Antibody mutations against a Flavobacteriaceae GIY-YIG domain-containing protein

A lysine projects from a helix of the target, a GIY-YIG domain-containing protein from Flavobacteriaceae, and meets three light-chain residues of the starting antibody Fv. The heavy chain covers a polar stretch of strand and loop and the helices nearby. All structures and binding effects described here are inferred by computation, and none is observed experimentally.

Target sequence, possibly one domain of the protein: MIQNPVFTIKKFDFDSSLVDEFNNIHYVKDLWPIVYILSDGNVNEAYIGETTDAYARMSSHLKNNIKNKLTAIHLISSEKFNKSATLDIESNLIKYISGDGQYKLINGNIGLV

Starting Fv: VH: EVQLEQSGAELMKPGASVKISCKATGYTFTNNLIEWIKQRPGHSLEWIGEIYPKDGEAYYNEKVKGKVTFTADASSNTAYMQLSSLTSEDSAVYYCARFSFKDDYWGQGTTLTVSS VL: DIELTQSPATLSVTPGDSVSLSCRASQSISSQLHWYQQKSHESPRLLIKYAKRLISGIPSRFSGSGSGTDFTLSINSVETEDFGVYFCQQNYAYPLTFGGGTKLDIK

Modelled complex:
Amino acid sequence: MIQNPVFTIKKFDFDSSLVDEFNNIHYVKDLWPIVYILSDGNVNEAYIGETTDAYARMSSHLKNNIKNKLTAIHLISSEKFNKSATLDIESNLIKYISGDGQYKLINGNIGLV
Amino acid sequence: EVQLEQSGAELMKPGASVKISCKATGYTFTNNLIEWIKQRPGHSLEWIGEIYPKDGEAYYNEKVKGKVTFTADASSNTAYMQLSSLTSEDSAVYYCARFSFKDDYWGQGTTLTVSS
Amino acid sequence: DIELTQSPATLSVTPGDSVSLSCRASQSISSQLHWYQQKSHESPRLLIKYAKRLISGIPSRFSGSGSGTDFTLSINSVETEDFGVYFCQQNYAYPLTFGGGTKLDIK
């Protein structure tokens, strides 16, 4: 019985060097389900997502003219993650960050408050 | 095991539209990009674009602007590419693919022939 | 658009020869360069990802090198199954682009 799951949160600069950083992260190399937050503290913007292939997804984001202006990424993982868990966490983070109001989400599916 | 299975060969007349399907199995369809690639006989591979099935966000090669539309159906794990206003220049083999960190996974290809 | 220039266009060799195939990018693409083999009427087969990483199941006679703008695919002691067309592909910037290919022919 597990009462409190353990999460790992790692922060990196969101730029083209990220691929080298990912080589040192076993759950990224193993294509484990993750949740991530792209953010920029200067303009208080964020993007929240989930994926099973962080390399491919971040490569796409780094090419995207809106998301490539973000400067930091937080990777969130747990050995308990699966697709259902990562979708739930993504959805709840979107709700929390929207309600908090410190960051503007650029996800396009946030609720207006 | 990851598999991408494409719809069968198509014989079309100029001016028609066609929709090519790509059914994904063996991975989480919605949170992984699908790439579309064209190869004309005797030519290299040409990237058409990509779609993120979860939200339908797509990026198209500027060369195919107005020709191609991507869609995805999460309930059937199937991505689609529609080509409109077909010409002989559209005769090619079309591939769907998933580019992943460990490997790439390609569909078997769909041959489109556009003739008078 | 990032242009990938492959040379030579065709390479005729005898099984057992060692060969090097060149791919040159029109601007730096870091290590975002991938190598494919394509045989007649087949889908491309990934050989090398991120310039140097050999894909599982690909024979160790294949290797990749380079970074930035100049990349090389090497085949040590070509076997008869290696004949076909080889493409490089970049995933650094939109649009993704492929090289024109190098055809590896017998003799």

Numbering runs sequentially along each chain and follows no antibody scheme. Each round is compared with the parent sequence, the best design at that point.

Round 1. Entry for heavy Tyr52Glu/light Tyr94Asp. Predicted outcome: a large loss of affinity. In the parent, heavy Tyr52 hydrogen-bonds to the backbone of target Glu50 and lies against target Arg57, while light Tyr94 bonds to target Ser60 and rests on target Lys63. The variant cannot be placed reliably. Acids might seem to suit these basic neighbours, but they probably cannot replace the reach and surface of the rings.

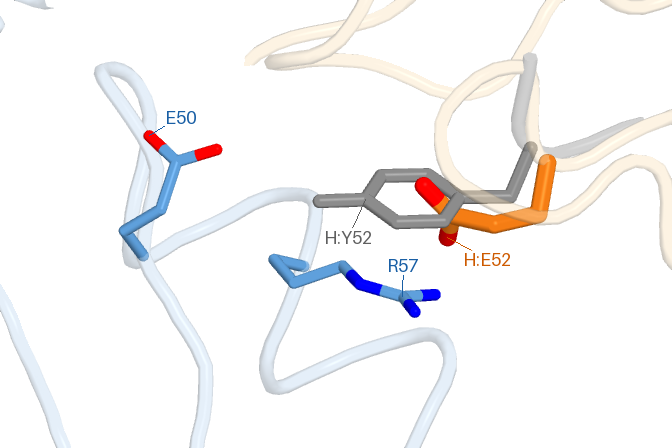
Heavy Tyr52Glu is overlaid on the parent pose near target Glu50 and Arg57, with the old side chain gray, the new one orange and target residues blue. Each close-up shows one of several predicted models, with close polar atoms joined by dashes; only those that persist from model to model count as bonds in the text.

Round 2. Introduced into this binder, light Tyr92Leu/Tyr94Ile is a major setback for predicted binding. Light Tyr92 only grazes target Lys63, whereas light Tyr94 offers both packing and a hydrogen bond. No dependable binding mode emerges, so the cost of removing each CDR-L3 ring is unclear.

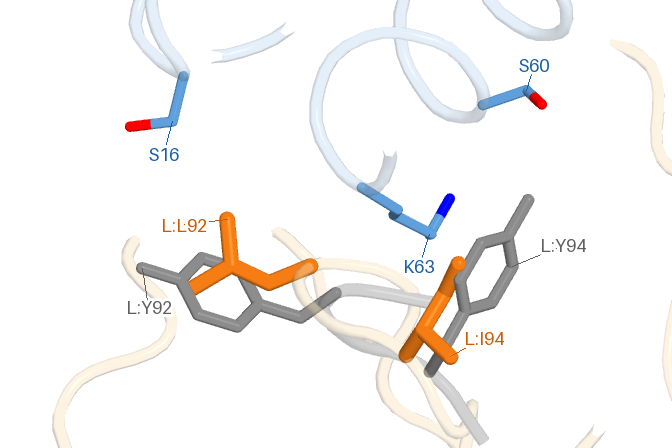
Light Tyr92Leu/Tyr94Ile is shown with target Ser16, Ser60 and Lys63.

Round 3. The heavy Phe101Pro/light Gln32Lys variant's computed affinity falls sharply. Heavy Phe101 lies against target Lys29 and Tyr55, and its backbone bonds to target Asp53; light Gln32 just brushes target Val19. The new contacts are uncertain. Proline lacks both an aromatic ring and a backbone NH, which could undo this CDR-H3 arrangement, though the lysine may contribute.

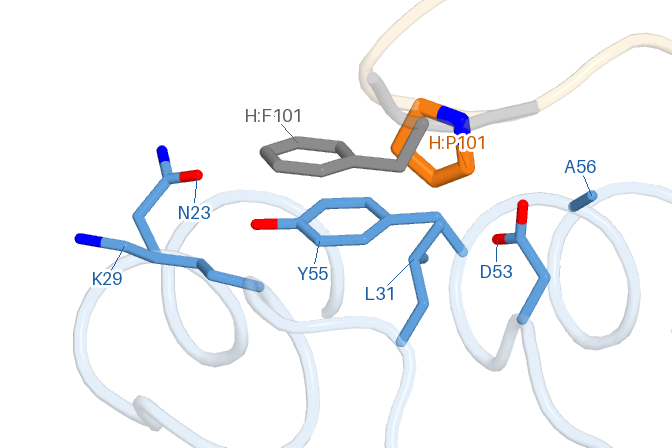
Heavy Phe101Pro is overlaid on the parent pose near target Lys29, Asp53 and Tyr55.

Round 4. For heavy Leu33Tyr/Tyr52Arg, the prediction is a large loss of affinity. Heavy Leu33 sits at the edge of contact with target Ala56, Arg57 and Ser60. The variant has no trustworthy pose, but tyrosine may crowd that helix, and arginine at heavy 52 would bring positive charge beside target Arg57.

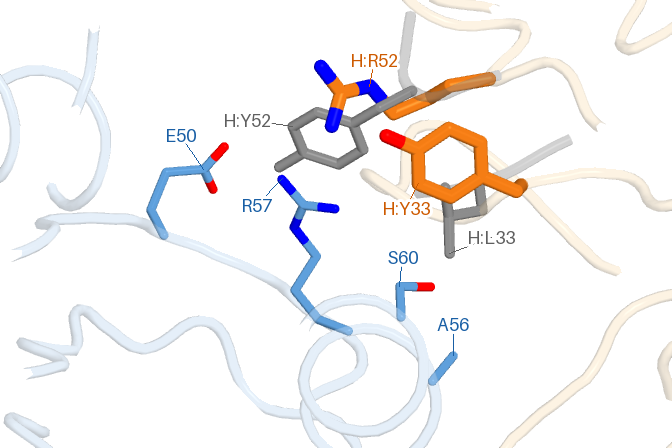
Heavy Leu33Tyr/Tyr52Arg is shown with target Glu50, Ala56, Arg57 and Ser60.

Round 5. Heavy Asn31Ile/Leu33Phe is a setback for modelled binding. Heavy Asn31 hydrogen-bonds to target Glu50 and Thr52, with a backbone bond to target Thr51. Isoleucine cannot make the side-chain bonds, and phenylalanine adds bulk at heavy 33. With the complex unresolved, neither mutation can be singled out.

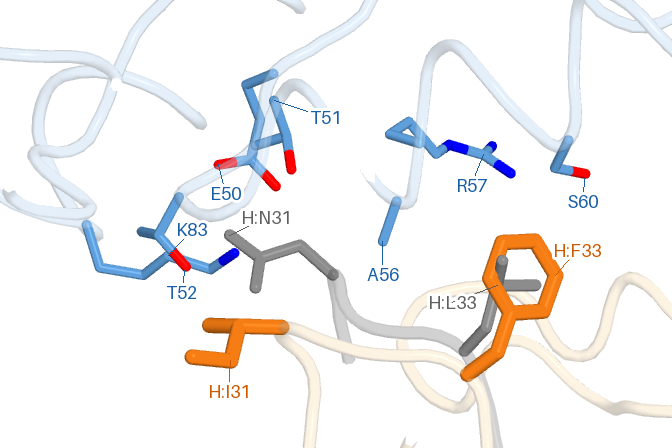
Heavy Asn31Ile/Leu33Phe is shown with target Glu50, Thr51, Thr52 and Arg57.

Round 6. The heavy Asn32Phe/Glu57Tyr variant's expected affinity decreases greatly. In the parent, heavy Asn32 bonds to target Thr52, while heavy Glu57 bonds to target Asn64 and forms a salt bridge with target Lys67. The aromatic replacements yield no convincing pose, plausibly because they sacrifice a compact polar contact and a charge pair together.

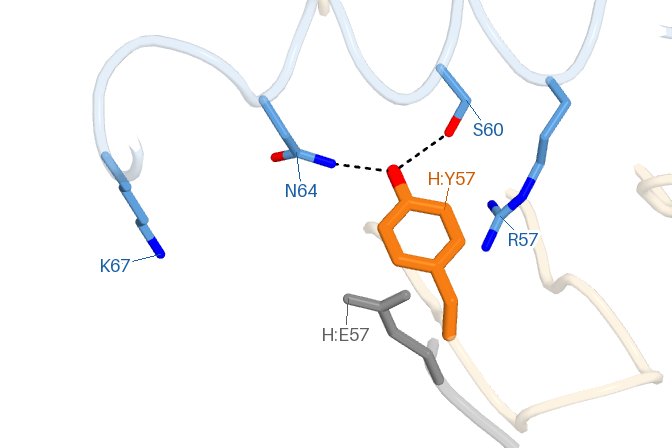
Heavy Glu57Tyr is shown with target Arg57, Ser60, Asn64 and Lys67.

Round 7. Entry for heavy Thr28Asp/Asn31Phe. Predicted outcome: essentially no change in affinity. Heavy Asp28 turns a packing contact with target Lys83 into a salt bridge. Heavy Phe31 gives up the asparagine's side-chain bonds but keeps the backbone bond and spreads over target Glu50, Thr51, Thr52, Lys83 and Leu87. Gains and losses may cancel, and the starting design remains the parent sequence.

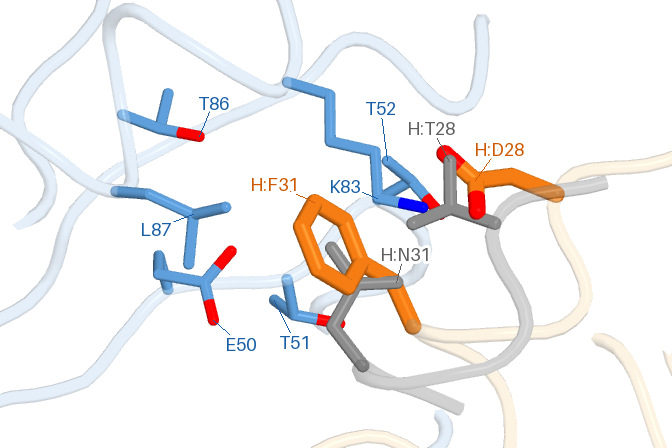
Heavy Thr28Asp/Asn31Phe is shown with target Glu50, Thr51, Thr52, Lys83 and Leu87.

Round 8. Introduced together, heavy Asn31Leu/light Ala93Gly is an improvement for predicted binding. Heavy Leu31 retains the packing against target Glu50 and Thr51 and the backbone bond, while shedding the side-chain bonds. Light 93 scarcely reaches target Lys63 before or after. The contacts do not explain the gain; leucine may be cheaper to bury, or glycine may relax CDR-L3. Both mutations enter the parent sequence.

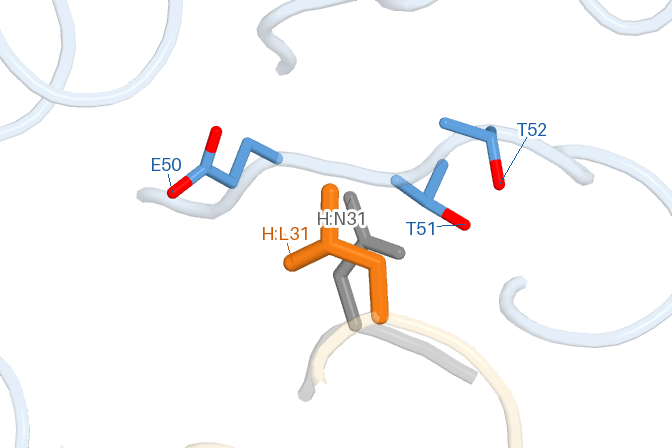
Heavy Asn31Leu is shown with target Glu50, Thr51 and Thr52.

Round 9. The heavy Phe101Tyr/light Tyr50Asn variant's computed affinity increases. Heavy Tyr101 preserves the phenylalanine's contacts and adds a hydrogen bond to target Asn23. Light Asn50 bonds to and lies against target Tyr55, which the larger tyrosine only skims. Elsewhere, light Ser31 gains a bond to target Asp20, while bonds from heavy Thr30 to target Lys83 and from the heavy Leu31 backbone to target Thr51 disappear. Better polar pairing with the target's helices probably outweighs these losses, and both mutations are carried forward.

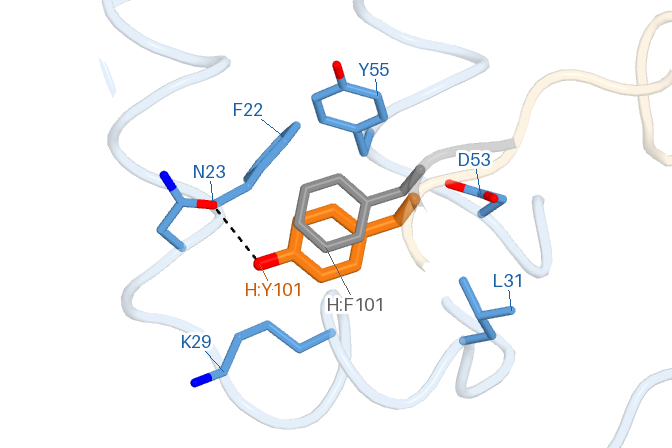
Heavy Phe101Tyr is shown with target Asn23, Lys29, Asp53 and Tyr55.

Round 10. For heavy Leu33Phe/light Leu96Tyr, the predicted outcome is a large loss of affinity. Heavy Phe33 now presses on target Arg57 and Ser60, and light Tyr96 contacts target Lys63 as leucine does. Heavy Asp55 gains a salt bridge to target Arg57, but heavy Arg98 loses its bridge to target Asp53, and heavy Glu50 its bond to target Ser60. The larger rings appear to displace established polar contacts.

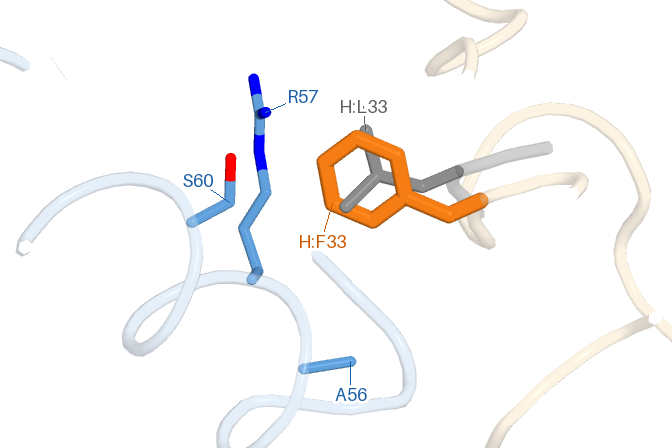
Heavy Leu33Phe is shown with target Ala56, Arg57 and Ser60.

Round 11. Light Tyr94Phe/Leu96Ile is a roughly neutral change for modelled binding. Light Phe94 loses the bond to target Ser60 but still rests on target Lys63, from which light Ile96 largely withdraws. The hydroxyl at light 94 therefore seems dispensable here. The parent sequence stays as it is.

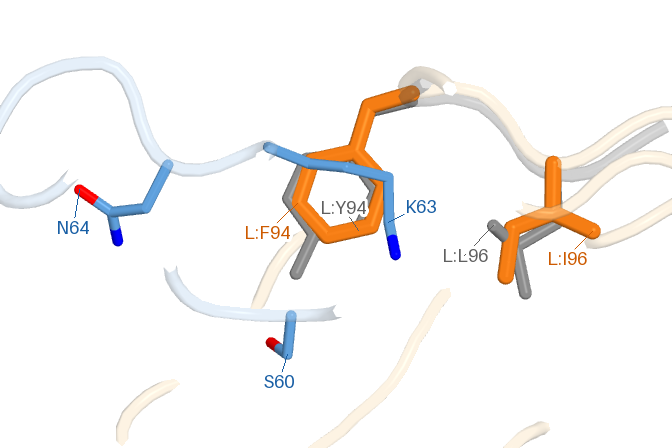
Light Tyr94Phe/Leu96Ile is shown with target Ser60, Lys63 and Asn64.

Round 12. The heavy Tyr59Arg/Ser100Thr variant's predicted affinity drops steeply. Heavy Tyr59 lies against and bonds to target Asn64, and heavy Ser100 bonds to target Asp53. The variant's placement is uncertain. Arginine may be repelled by target Lys63 and Lys67, or threonine's extra methyl may disturb the bond to the aspartate.

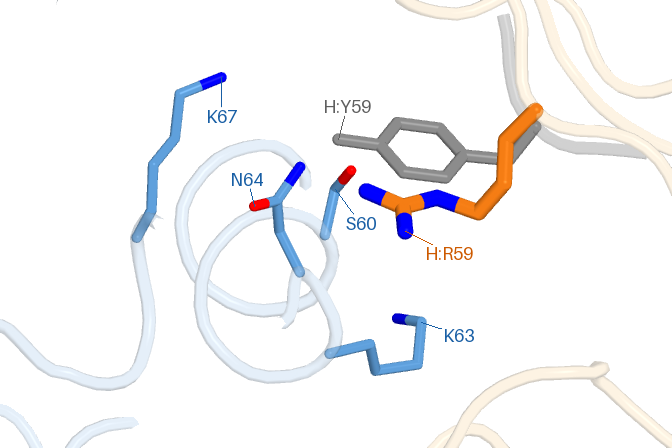
Heavy Tyr59Arg is overlaid on the parent pose near target Lys63, Asn64 and Lys67.

Round 13. Entry for heavy Tyr101Phe/light Tyr94Met. Predicted outcome: loss of affinity. Both positions keep their packing, but their bonds to target Asn23 and Ser60 vanish, as does the bond from light Ser31 to target Asp20. A new salt bridge from heavy Glu57 to target Arg57 apparently does not compensate. Since round 11 tolerates losing the bond to target Ser60, the likelier causes are the missing hydroxyl at heavy 101 or the missing ring at light 94.

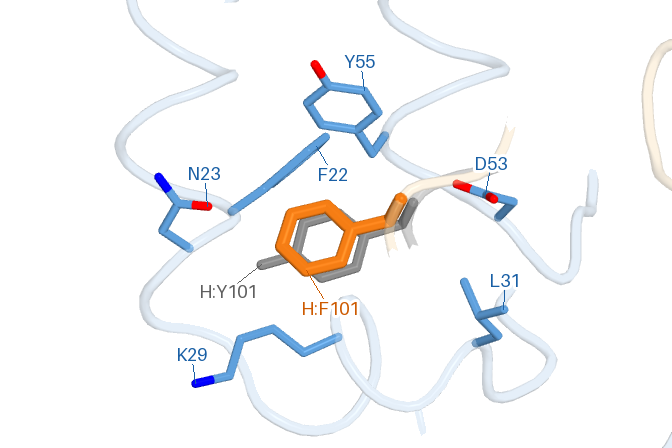
Heavy Tyr101Phe is shown with target Asn23, Lys29, Asp53 and Tyr55.

Round 14. Introduced into the parent sequence, heavy Leu31Met/Asp55Phe is a severe setback for computed binding. Heavy Leu31 sits against target Glu50 and Thr51, while heavy Asp55 hardly meets target Tyr47. No reliable complex results, and these modest contacts do not explain so large an effect.

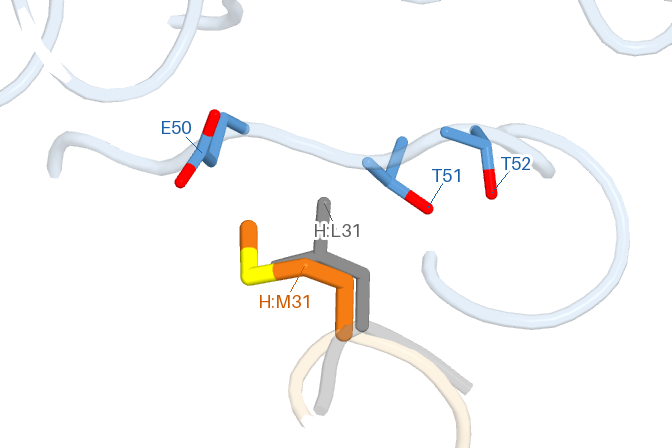
Heavy Leu31Met is overlaid on the parent pose near target Glu50, Thr51 and Thr52.

Round 15. The heavy Leu33Thr/Tyr52Lys variant's expected affinity decreases greatly. Its geometry is unresolved, but it removes the ring that lies on target Arg57 and the hydroxyl able to bond to the target Glu50 backbone. Acidic and basic replacements at heavy 52 fare alike, suggesting that losing tyrosine matters more than the charge introduced, although each comes with a second mutation.

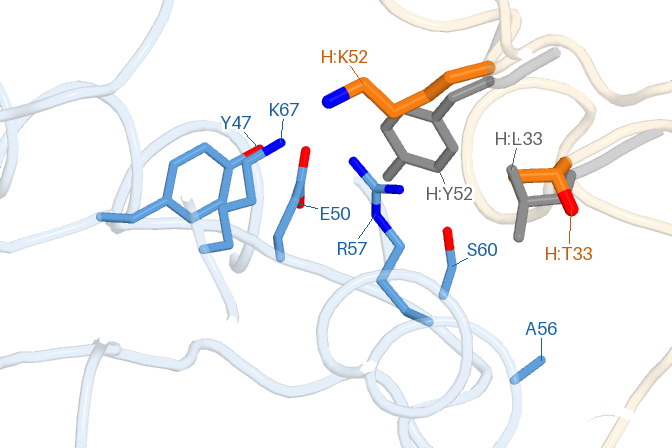
Heavy Leu33Thr/Tyr52Lys is overlaid on the parent pose near target Glu50, Ala56, Arg57 and Ser60.

The best design comes from round 9 and carries heavy Asn31Leu/Phe101Tyr and light Tyr50Asn/Ala93Gly. Its predicted binding is far better than that of the starting Fv, with moderate confidence in the modelled interface.

Final Fv: VH: EVQLEQSGAELMKPGASVKISCKATGYTFTLNLIEWIKQRPGHSLEWIGEIYPKDGEAYYNEKVKGKVTFTADASSNTAYMQLSSLTSEDSAVYYCARFSYKDDYWGQGTTLTVSS VL: DIELTQSPATLSVTPGDSVSLSCRASQSISSQLHWYQQKSHESPRLLIKNAKRLISGIPSRFSGSGSGTDFTLSINSVETEDFGVYFCQQNYGYPLTFGGGTKLDIK

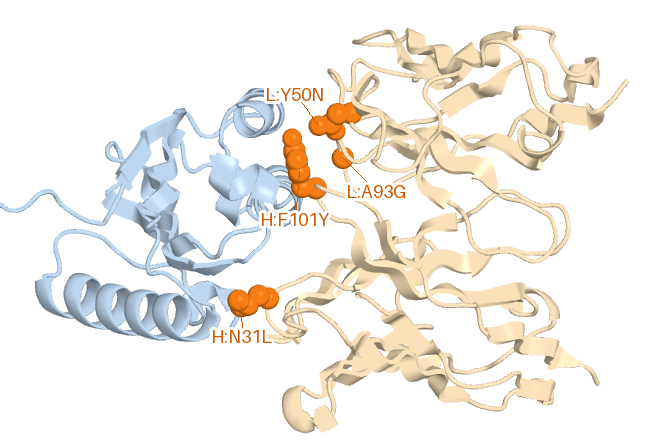
The final complex shows the target in pale blue, the binder in pale orange and the side chains that differ from the start as orange spheres.

The predictions favor aromatic rings laid against the target's long basic side chains: heavy Tyr52 on target Arg57, heavy Tyr101 on target Lys29 with a bond to target Asn23, and tyrosine or phenylalanine at light 94 on target Lys63. They also favor leucine at heavy 31, asparagine at light 50 and glycine at light 93, although paired mutations leave individual credit open.

The preferred designs keep a polar network around these positions. Heavy Arg98 and Ser100 hold target Asp53, heavy Lys54 pairs with target Glu50 and Glu90, and heavy Glu57 pairs with target Lys67. Heavy Asn32, Glu50 and Tyr59 bond to target Thr52, Ser60 and Asn64, respectively. The predictions disfavor variants with charge at heavy 52, proline at heavy 101, aromatic bulk at heavy 33 or a non-aromatic residue at light 94, and they argue against adding packing at the expense of that network.